# Substitutions in a minibinder against HRbin20_01499

The target is the bacterial UPF0102 protein HRbin20_01499.

Target sequence: MDRHSTGRRGEHLAEQFLLEQGYRIVTRNFRLGRHGEIDLIAYDGAALVFIEVKYRRTATYGTPEDAITAAKRRQLRRIAEGFLAITALEAREYRFDVIAIEEGADGSIAIRHWRNAFW

Starting binder sequence: MKITVENEGNKAIIKVEGEDDIEIEYKKGEGFKLESITLDGEELSVGFSFYDKEEEEWIDVKMDMPIEKNDSESVFKELEKFKEFIKKLLKKQ

The predicted pose of the binder on its target:
Amino acid sequence: MDRHSTGRRGEHLAEQFLLEQGYRIVTRNFRLGRHGEIDLIAYDGAALVFIEVKYRRTATYGTPEDAITAAKRRQLRRIAEGFLAITALEAREYRFDVIAIEEGADGSIAIRHWRNAFW
Amino acid sequence: MKITVENEGNKAIIKVEGEDDIEIEYKKGEGFKLESITLDGEELSVGFSFYDKEEEEWIDVKMDMPIEKNDSESVFKELEKFKEFIKKLLKKQ
Repeated sequence: MDRHSTGRRGEHLAEQFLLEQGYRIVTRNFRLGRHGEIDLIAYDGAALVFIEVKYRRTATYGTPEDAITAAKRRQLRRIAEGFLAITALEAREYRFDVIAIEEGADGSIAIRHWRNAFW
Repeated sequence: MKITVENEGNKAIIKVEGEDDIEIEYKKGEGFKLESITLDGEELSVGFSFYDKEEEEWIDVKMDMPIEKNDSESVFKELEKFKEFIKKLLKKQ
């Protein structure tokens, strides 16, 4: 199974989690040319939040919500800046969050939400 | 339902089955092209490109827009919001 199929399951779970927390989804899978994409963009009240989703199906490996590399942070910032320039949306504040999802072999779901995880 | 996209001169036309057409008109010389609109379940996806004068290059954009229901009215309303979004984008160019 390629990353697209796995990514969509993780993104669906993350979206449902955010909706339950009162977030309002703005867009999914925003792609800016060859720069890449941001998984979810949503409002948390007056904050505009850019969300990276990490999904793993295997529960036996304890790889954590690994620190996003400096290169990945730069990539995501570039895409977010493009999003803001294109949409002309203004917010009182903005942040980057990470949602880490582990699905166990028994179908159990563990979700961890790291608010303001990087800049 | 059927959604089609046509580009004619300086106008992009979105046809939503059962609704009026949505027309996005832009000035000659403004770089814009509506590439795709697809609906799969409740996943409404749009793709377009525009010419960024500051970067002097064409920018391809794809994004998914949430819809409340998979029906023509919901799709039409969301695409009307998309039209206003594009008008603002082009006005800034």

Every structure and binding outcome here is predicted from a model of the interface, not measured.

## Asp64Ile

What happens when isoleucine replaces the aspartate at position 64, on the binder's sixth strand?

Result: The substitution is predicted to diminish binding. Asp64 makes backbone hydrogen bonds with target Thr27 and Arg28, rests against Arg28 and hydrogen-bonds to target Asn29. Isoleucine has no polar side-chain group, which may cost the Asn29 bond, but the mutant cannot be placed reliably enough to tell. The starting sequence remains the working design.

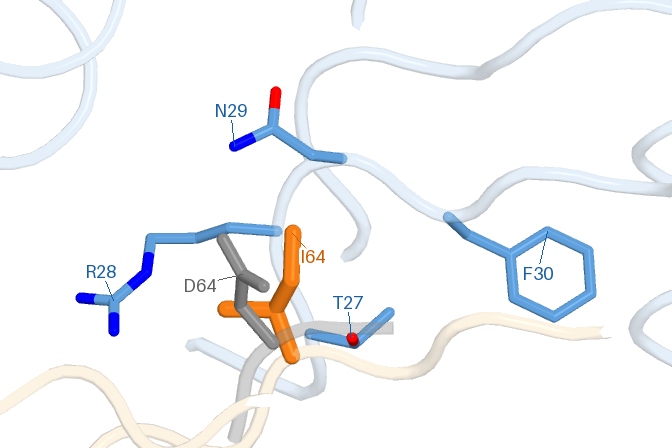
Asp64Ile overlaid on the earlier pose, with the old side chain gray, the new one orange and target Thr27 to Phe30 blue. Here and below, any dashes link polar atoms that lie close in one sampled model; the discussion ignores those that don't recur across predictions.

## Lys92Val

How does the binder fare with valine in place of Lys92, in its helix?

Result: Predicted binding is diminished, so lysine stays. Lys92 only grazes target Ala85 and Ala88, yet the mutant has no dependable position on the target. Such light contacts do not explain the loss.

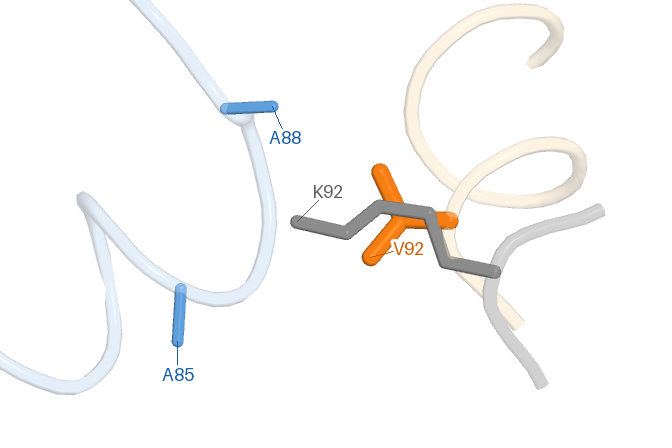
Lys92Val beside target Ala85 and Ala88.

## Val61Gln

What if Val61, on the binder's sixth strand, becomes glutamine?

Result: This is predicted to diminish binding. Val61 lies against target Phe30, and with glutamine the arrangement of the complex becomes uncertain. A compact, nonpolar side chain probably suits the space beside that aromatic ring better than a longer, polar one. Valine is retained.

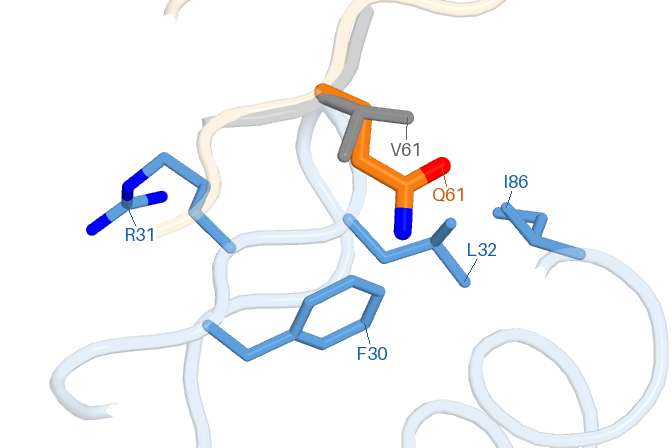
Val61Gln overlaid on the earlier pose, with target Phe30, Arg31, Leu32 and Ile86.

## Leu89Phe

What comes of exchanging Leu89 in the binder's helix for phenylalanine?

Result: The exchange is predicted to boost binding greatly, and this mutant becomes the working design. Leucine contacts target Ile86, whereas phenylalanine covers both Ala85 and Ile86. Target Ile86 also changes partners, gaining binder Phe48 and Val61 while losing binder Phe50 and Phe85. The broader ring seems to settle the binder's nonpolar side chains more snugly around this target helix.

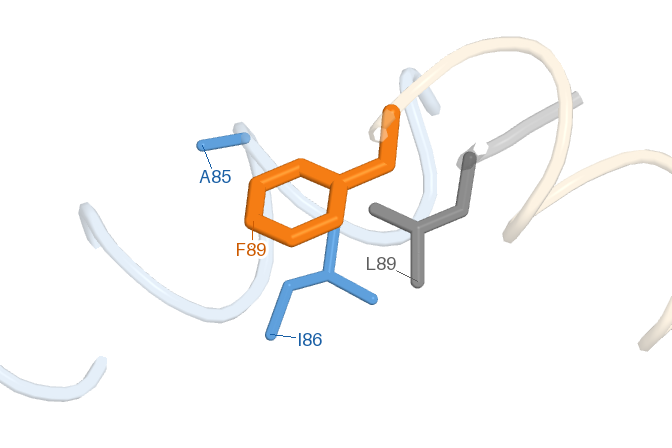
Leu89Phe with target Ala85 and Ile86.

## Pro66Ser

With Phe89 in place, what does serine do in place of Pro66 on the binder's sixth strand?

Result: Serine is predicted to diminish binding and is set aside. Proline brushes the target strand from Ile25 to Arg28, while serine makes only a glancing contact with target Glu15. Proline's ring restricts the backbone, so it may help hold this segment beside the target strand.

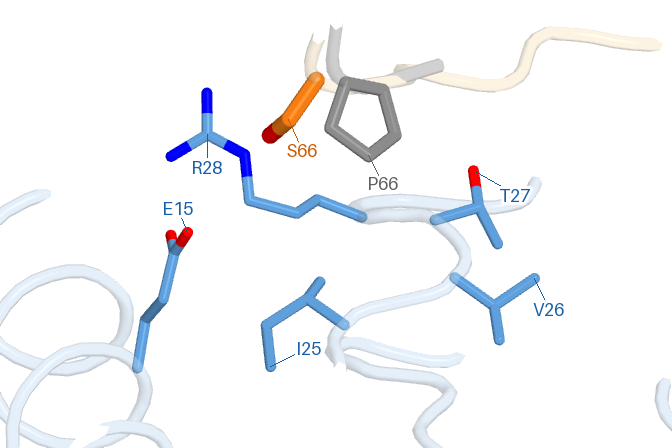
Pro66Ser with target Glu15 and Ile25 to Arg28.

## Pro66Lys

And how does lysine fare at the same position?

Result: Predicted binding is sharply diminished, and proline stays. Lysine likewise leaves target Ile25 to Arg28 and scarcely reaches target Glu15, forming no salt bridge despite the opposite charges. Losing the ring may again matter, though the contacts do not show why lysine costs more than serine.

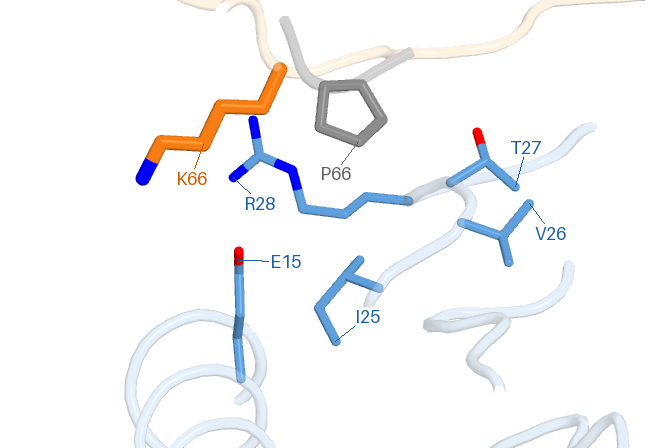
Pro66Lys with target Glu15 and Ile25 to Arg28.

## Met65Ile

One residue earlier in the binder, what follows when Met65 becomes isoleucine?

Result: A large boost in binding is predicted, and Ile65 joins the working design. Neither side chain does much directly: methionine skims target Thr27, and isoleucine skims target Val26. Elsewhere, binder Glu43 now lies against target Arg28 and forms a salt bridge with it, while binder Asp64 loses its backbone bond to Thr27. Isoleucine branches close to the backbone and favors strands, so it may act by adjusting how the binder's sheet meets the target.

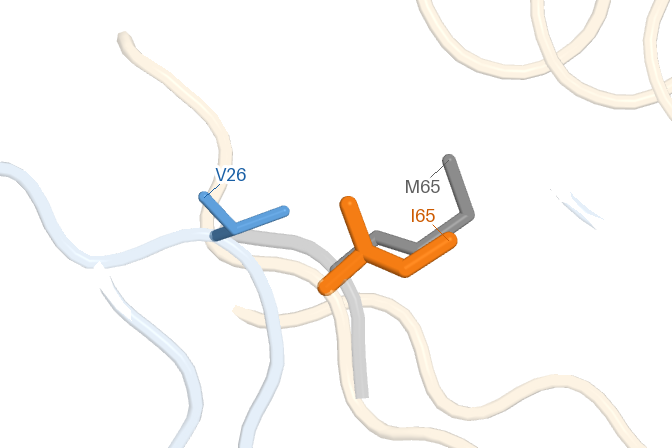
Met65Ile beside target Val26.

## Glu43Ser

What is the effect of shortening Glu43, on the binder's fifth strand, to serine?

Result: The substitution is predicted to diminish binding, so glutamate is kept. Short, uncharged serine hardly reaches target Arg28, giving up both the packing and the salt bridge. Binder Asp64 regains its backbone bond to target Thr27 but loses its bond to target Asn29. This suggests that the charge pair with Arg28 is useful.

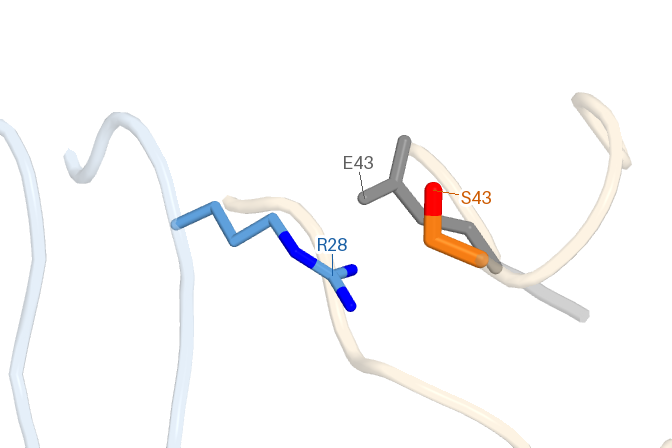
Glu43Ser beside target Arg28.

## Phe48Glu

Suppose Phe48, on the same binder strand, becomes glutamate: what then?

Result: Binding is predicted to diminish greatly, and Phe48 stays. Its ring presses on target Ile86, whereas the mutant yields no trustworthy model of the complex. The likely cause is that glutamate removes a nonpolar contact and puts a charge where shedding water is costly.

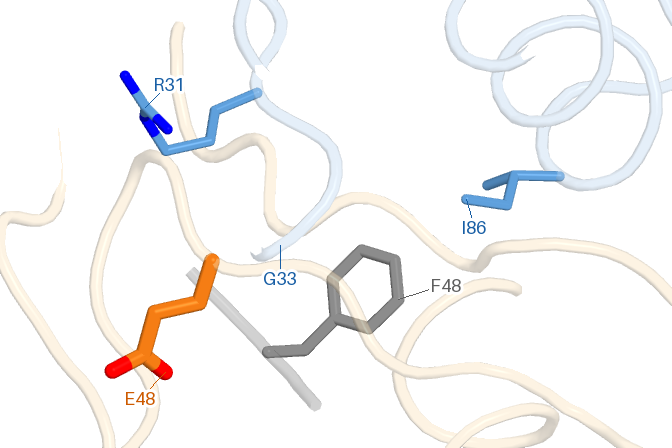
Phe48Glu overlaid on the earlier pose, with target Arg31, Gly33 and Ile86.

## Pro66Trp

How does tryptophan compare with proline at binder position 66?

Result: It is predicted to diminish binding severely and is not adopted. In the current working design, Pro66 sits against target Ile25 and Val26, but where the mutant sits is unclear. Small polar, long charged and large aromatic replacements all fall short, which points to a need for proline's compact shape or backbone constraint.

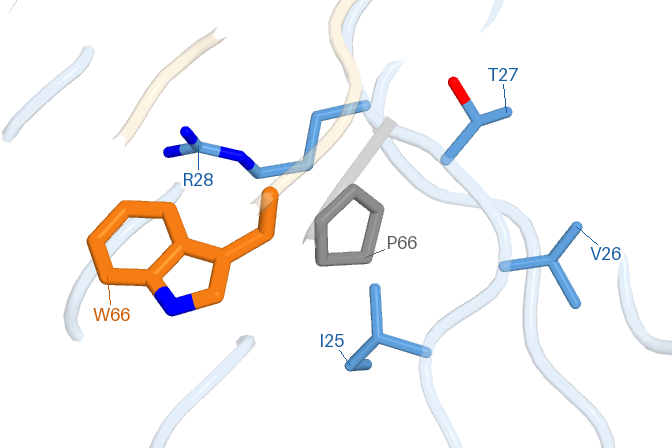
Pro66Trp with target Ile25 to Arg28.

## Phe85Gln

What happens when Phe85 in the binder's helix gives way to glutamine?

Result: Glutamine is predicted to boost binding and is carried into the working design. It keeps phenylalanine's contact with target Thr87 and adds a hydrogen bond to that residue's backbone, which a phenyl ring cannot offer. Binder Phe50 also gains contact with target Leu32, and binder Glu55 hydrogen-bonds to target His35. The amide plausibly suits a spot where the target helix exposes polar backbone atoms.

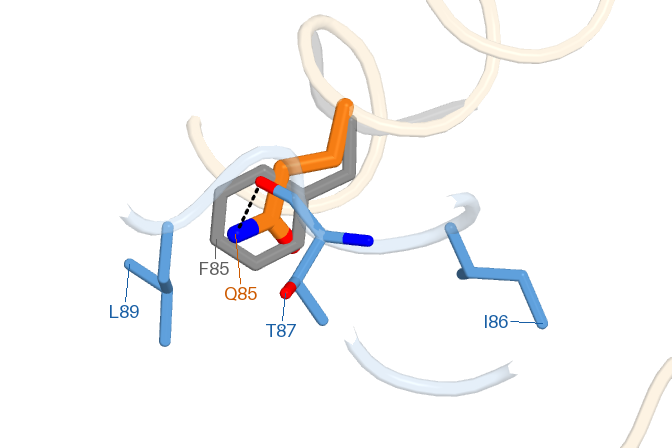
Phe85Gln with target Ile86, Thr87 and Leu89.

## Val61Trp

What does enlarging the binder's Val61 to tryptophan do?

Result: Predicted binding is greatly diminished, so valine remains. Valine contacts target Phe30 and Ile86, and tryptophan adds target Leu32 and Gly82. The binder's Phe50 and its own Ile86 now meet target Ile86, and binder Lys62 leans on target Arg31.

However, Phe50 leaves target Leu32, binder Asp52 loses its salt bridge to target Arg78, and binder Glu55 loses its bond to target His35. The bulky ring appears to win contacts by displacing its neighbors, so touching more of the target need not mean a better fit.

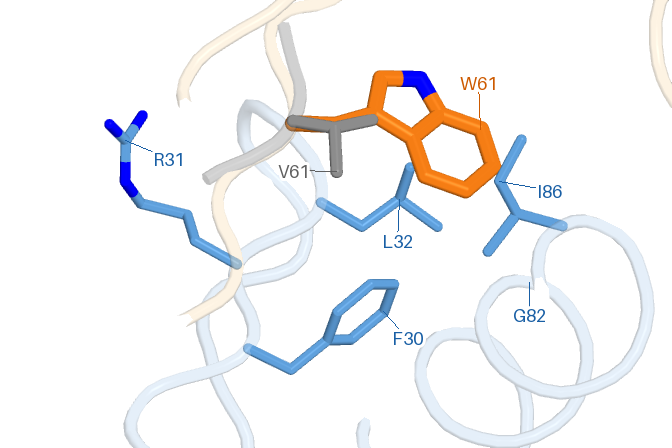
Val61Trp with target Phe30, Arg31, Leu32, Gly82 and Ile86.

## Asp52Ser

What if serine replaces Asp52 on the binder's fifth strand?

Result: Predicted binding is about the same, and the working design keeps aspartate. Asp52 forms a salt bridge with target Arg78, while serine has no lasting target contact. The bridge may be dispensable because binder Glu55 also pairs with Arg78.

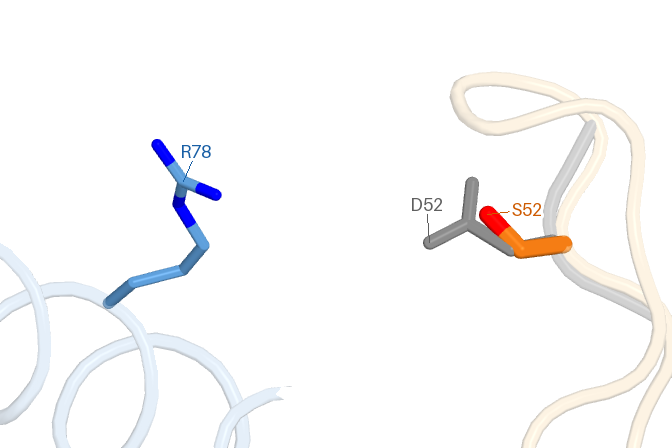
Asp52Ser beside target Arg78.

## Asp60Glu

How does lengthening Asp60 to glutamate, on the binder's sixth strand, play out?

Result: Binding is predicted to hold roughly steady, and Asp60 stays. Both residues make the same backbone-to-backbone hydrogen bond with target Gly33. That bond does not involve the side chain, which probably explains why an extra carbon matters so little.

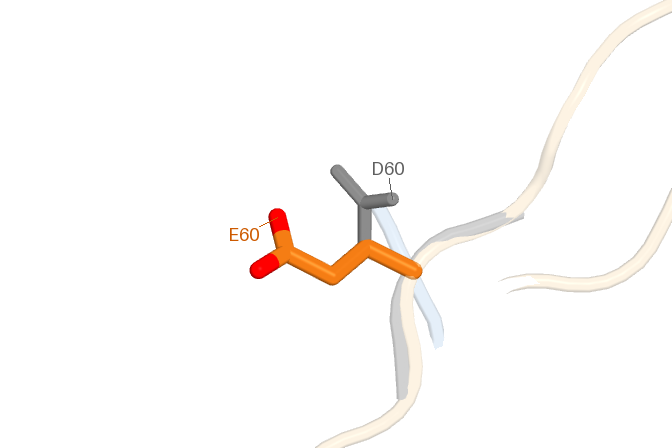
Asp60Glu, with no target residue near enough to be drawn.

## Glu55Leu

What follows when Glu55, in a binder loop, becomes leucine?

Result: Little change in binding is predicted, and the substitution is not kept. Glutamate hydrogen-bonds to target His35 and forms a salt bridge with target Arg78. Leucine merely brushes Arg78, and binder Phe50 loses contact with target Leu32. Perhaps the polar bonds yield little because water competes for the same groups.

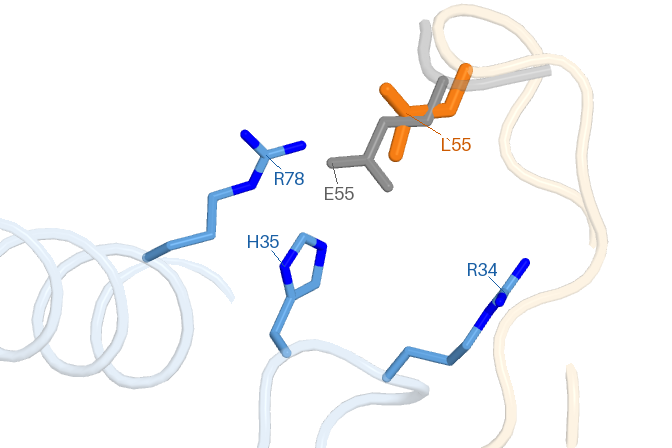
Glu55Leu with target Arg34, His35 and Arg78.

## Glu57Asp

What does trimming Glu57 to aspartate do on the binder's sixth strand?

Result: It leaves predicted binding essentially unchanged, and Glu57 remains. Glutamate forms a salt bridge with target Arg34, whereas the shorter aspartate finds no consistent partner. This charge pair with a target loop apparently contributes little by itself.

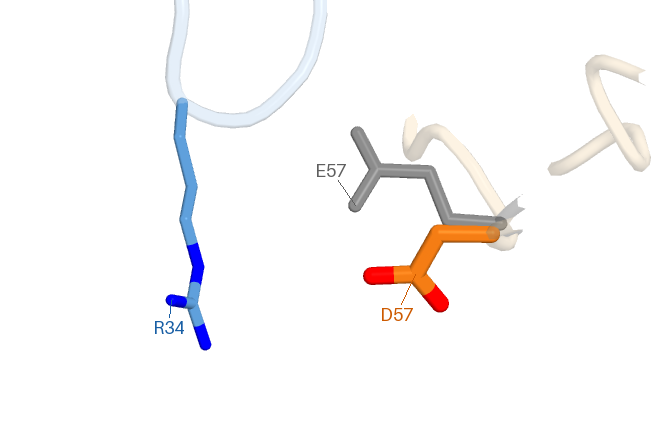
Glu57Asp beside target Arg34.

## Asp64Tyr

How does the working design respond to tyrosine in place of Asp64?

Result: Tyrosine is predicted to diminish binding, so aspartate is retained. Tyr64 rests against target Arg28 and Asn29 and makes a backbone bond to target Thr27, but it lacks aspartate's backbone pairing with Arg28 and hydrogen bond to Asn29. Binder Met63 also comes away from Thr27, and binder Pro66 from target Ile25 and Val26. Together with the isoleucine mutant, this suggests that a small polar residue keeps the strands aligned.

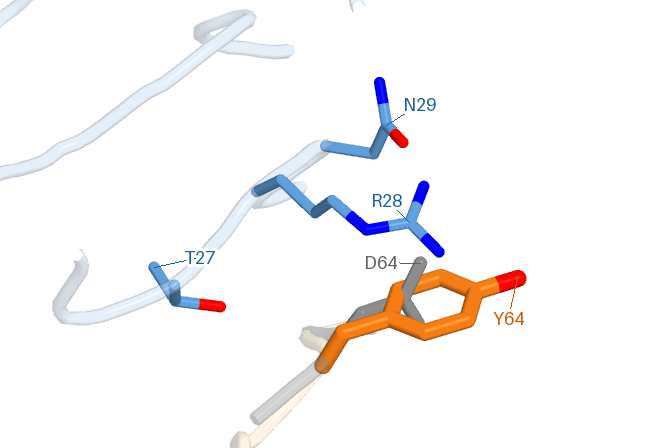
Asp64Tyr with target Thr27, Arg28 and Asn29.

## The design with Met65Ile, Phe85Gln and Leu89Phe

The best design overall carries these three substitutions. Its interface is modeled with confidence, and it is predicted to bind far better than the starting binder.

Final binder sequence: MKITVENEGNKAIIKVEGEDDIEIEYKKGEGFKLESITLDGEELSVGFSFYDKEEEEWIDVKMDIPIEKNDSESVFKELEKFKEQIKKFLKKQ

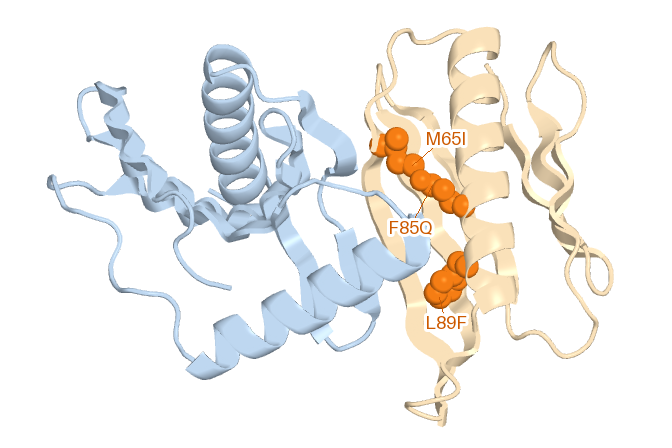
The whole final complex, with the target pale blue, the binder pale orange and the side chains that differ from the start as orange spheres.

## What does this target want from a binder?

The predictions favor a binder strand paired with the target's own, with the backbones of binder positions 60, 62 and 64 bonded to target Gly33, Arg31 and Arg28. Along that strand they prefer compact, nonpolar valine at 61, small, polar aspartate at 64, branched isoleucine at 65 and proline at 66.

Around target Ile86, they favor a nonpolar cluster of binder Phe48, Val61 and Phe89. Beside it, glutamine at binder position 85 can hydrogen-bond to the backbone of target Thr87. Among the salt bridges, the one from binder Glu43 to target Arg28 appears most valuable. Those from binder positions 52, 55 and 57 can each be lost at little predicted cost, although losing them together is untested.

The predictions argue against a negative charge at binder position 48, a polar or bulky residue at 61, and isoleucine or tyrosine at 64. They also discourage replacing the binder's Pro66, shortening Glu43 to serine, or exchanging Lys92 for valine.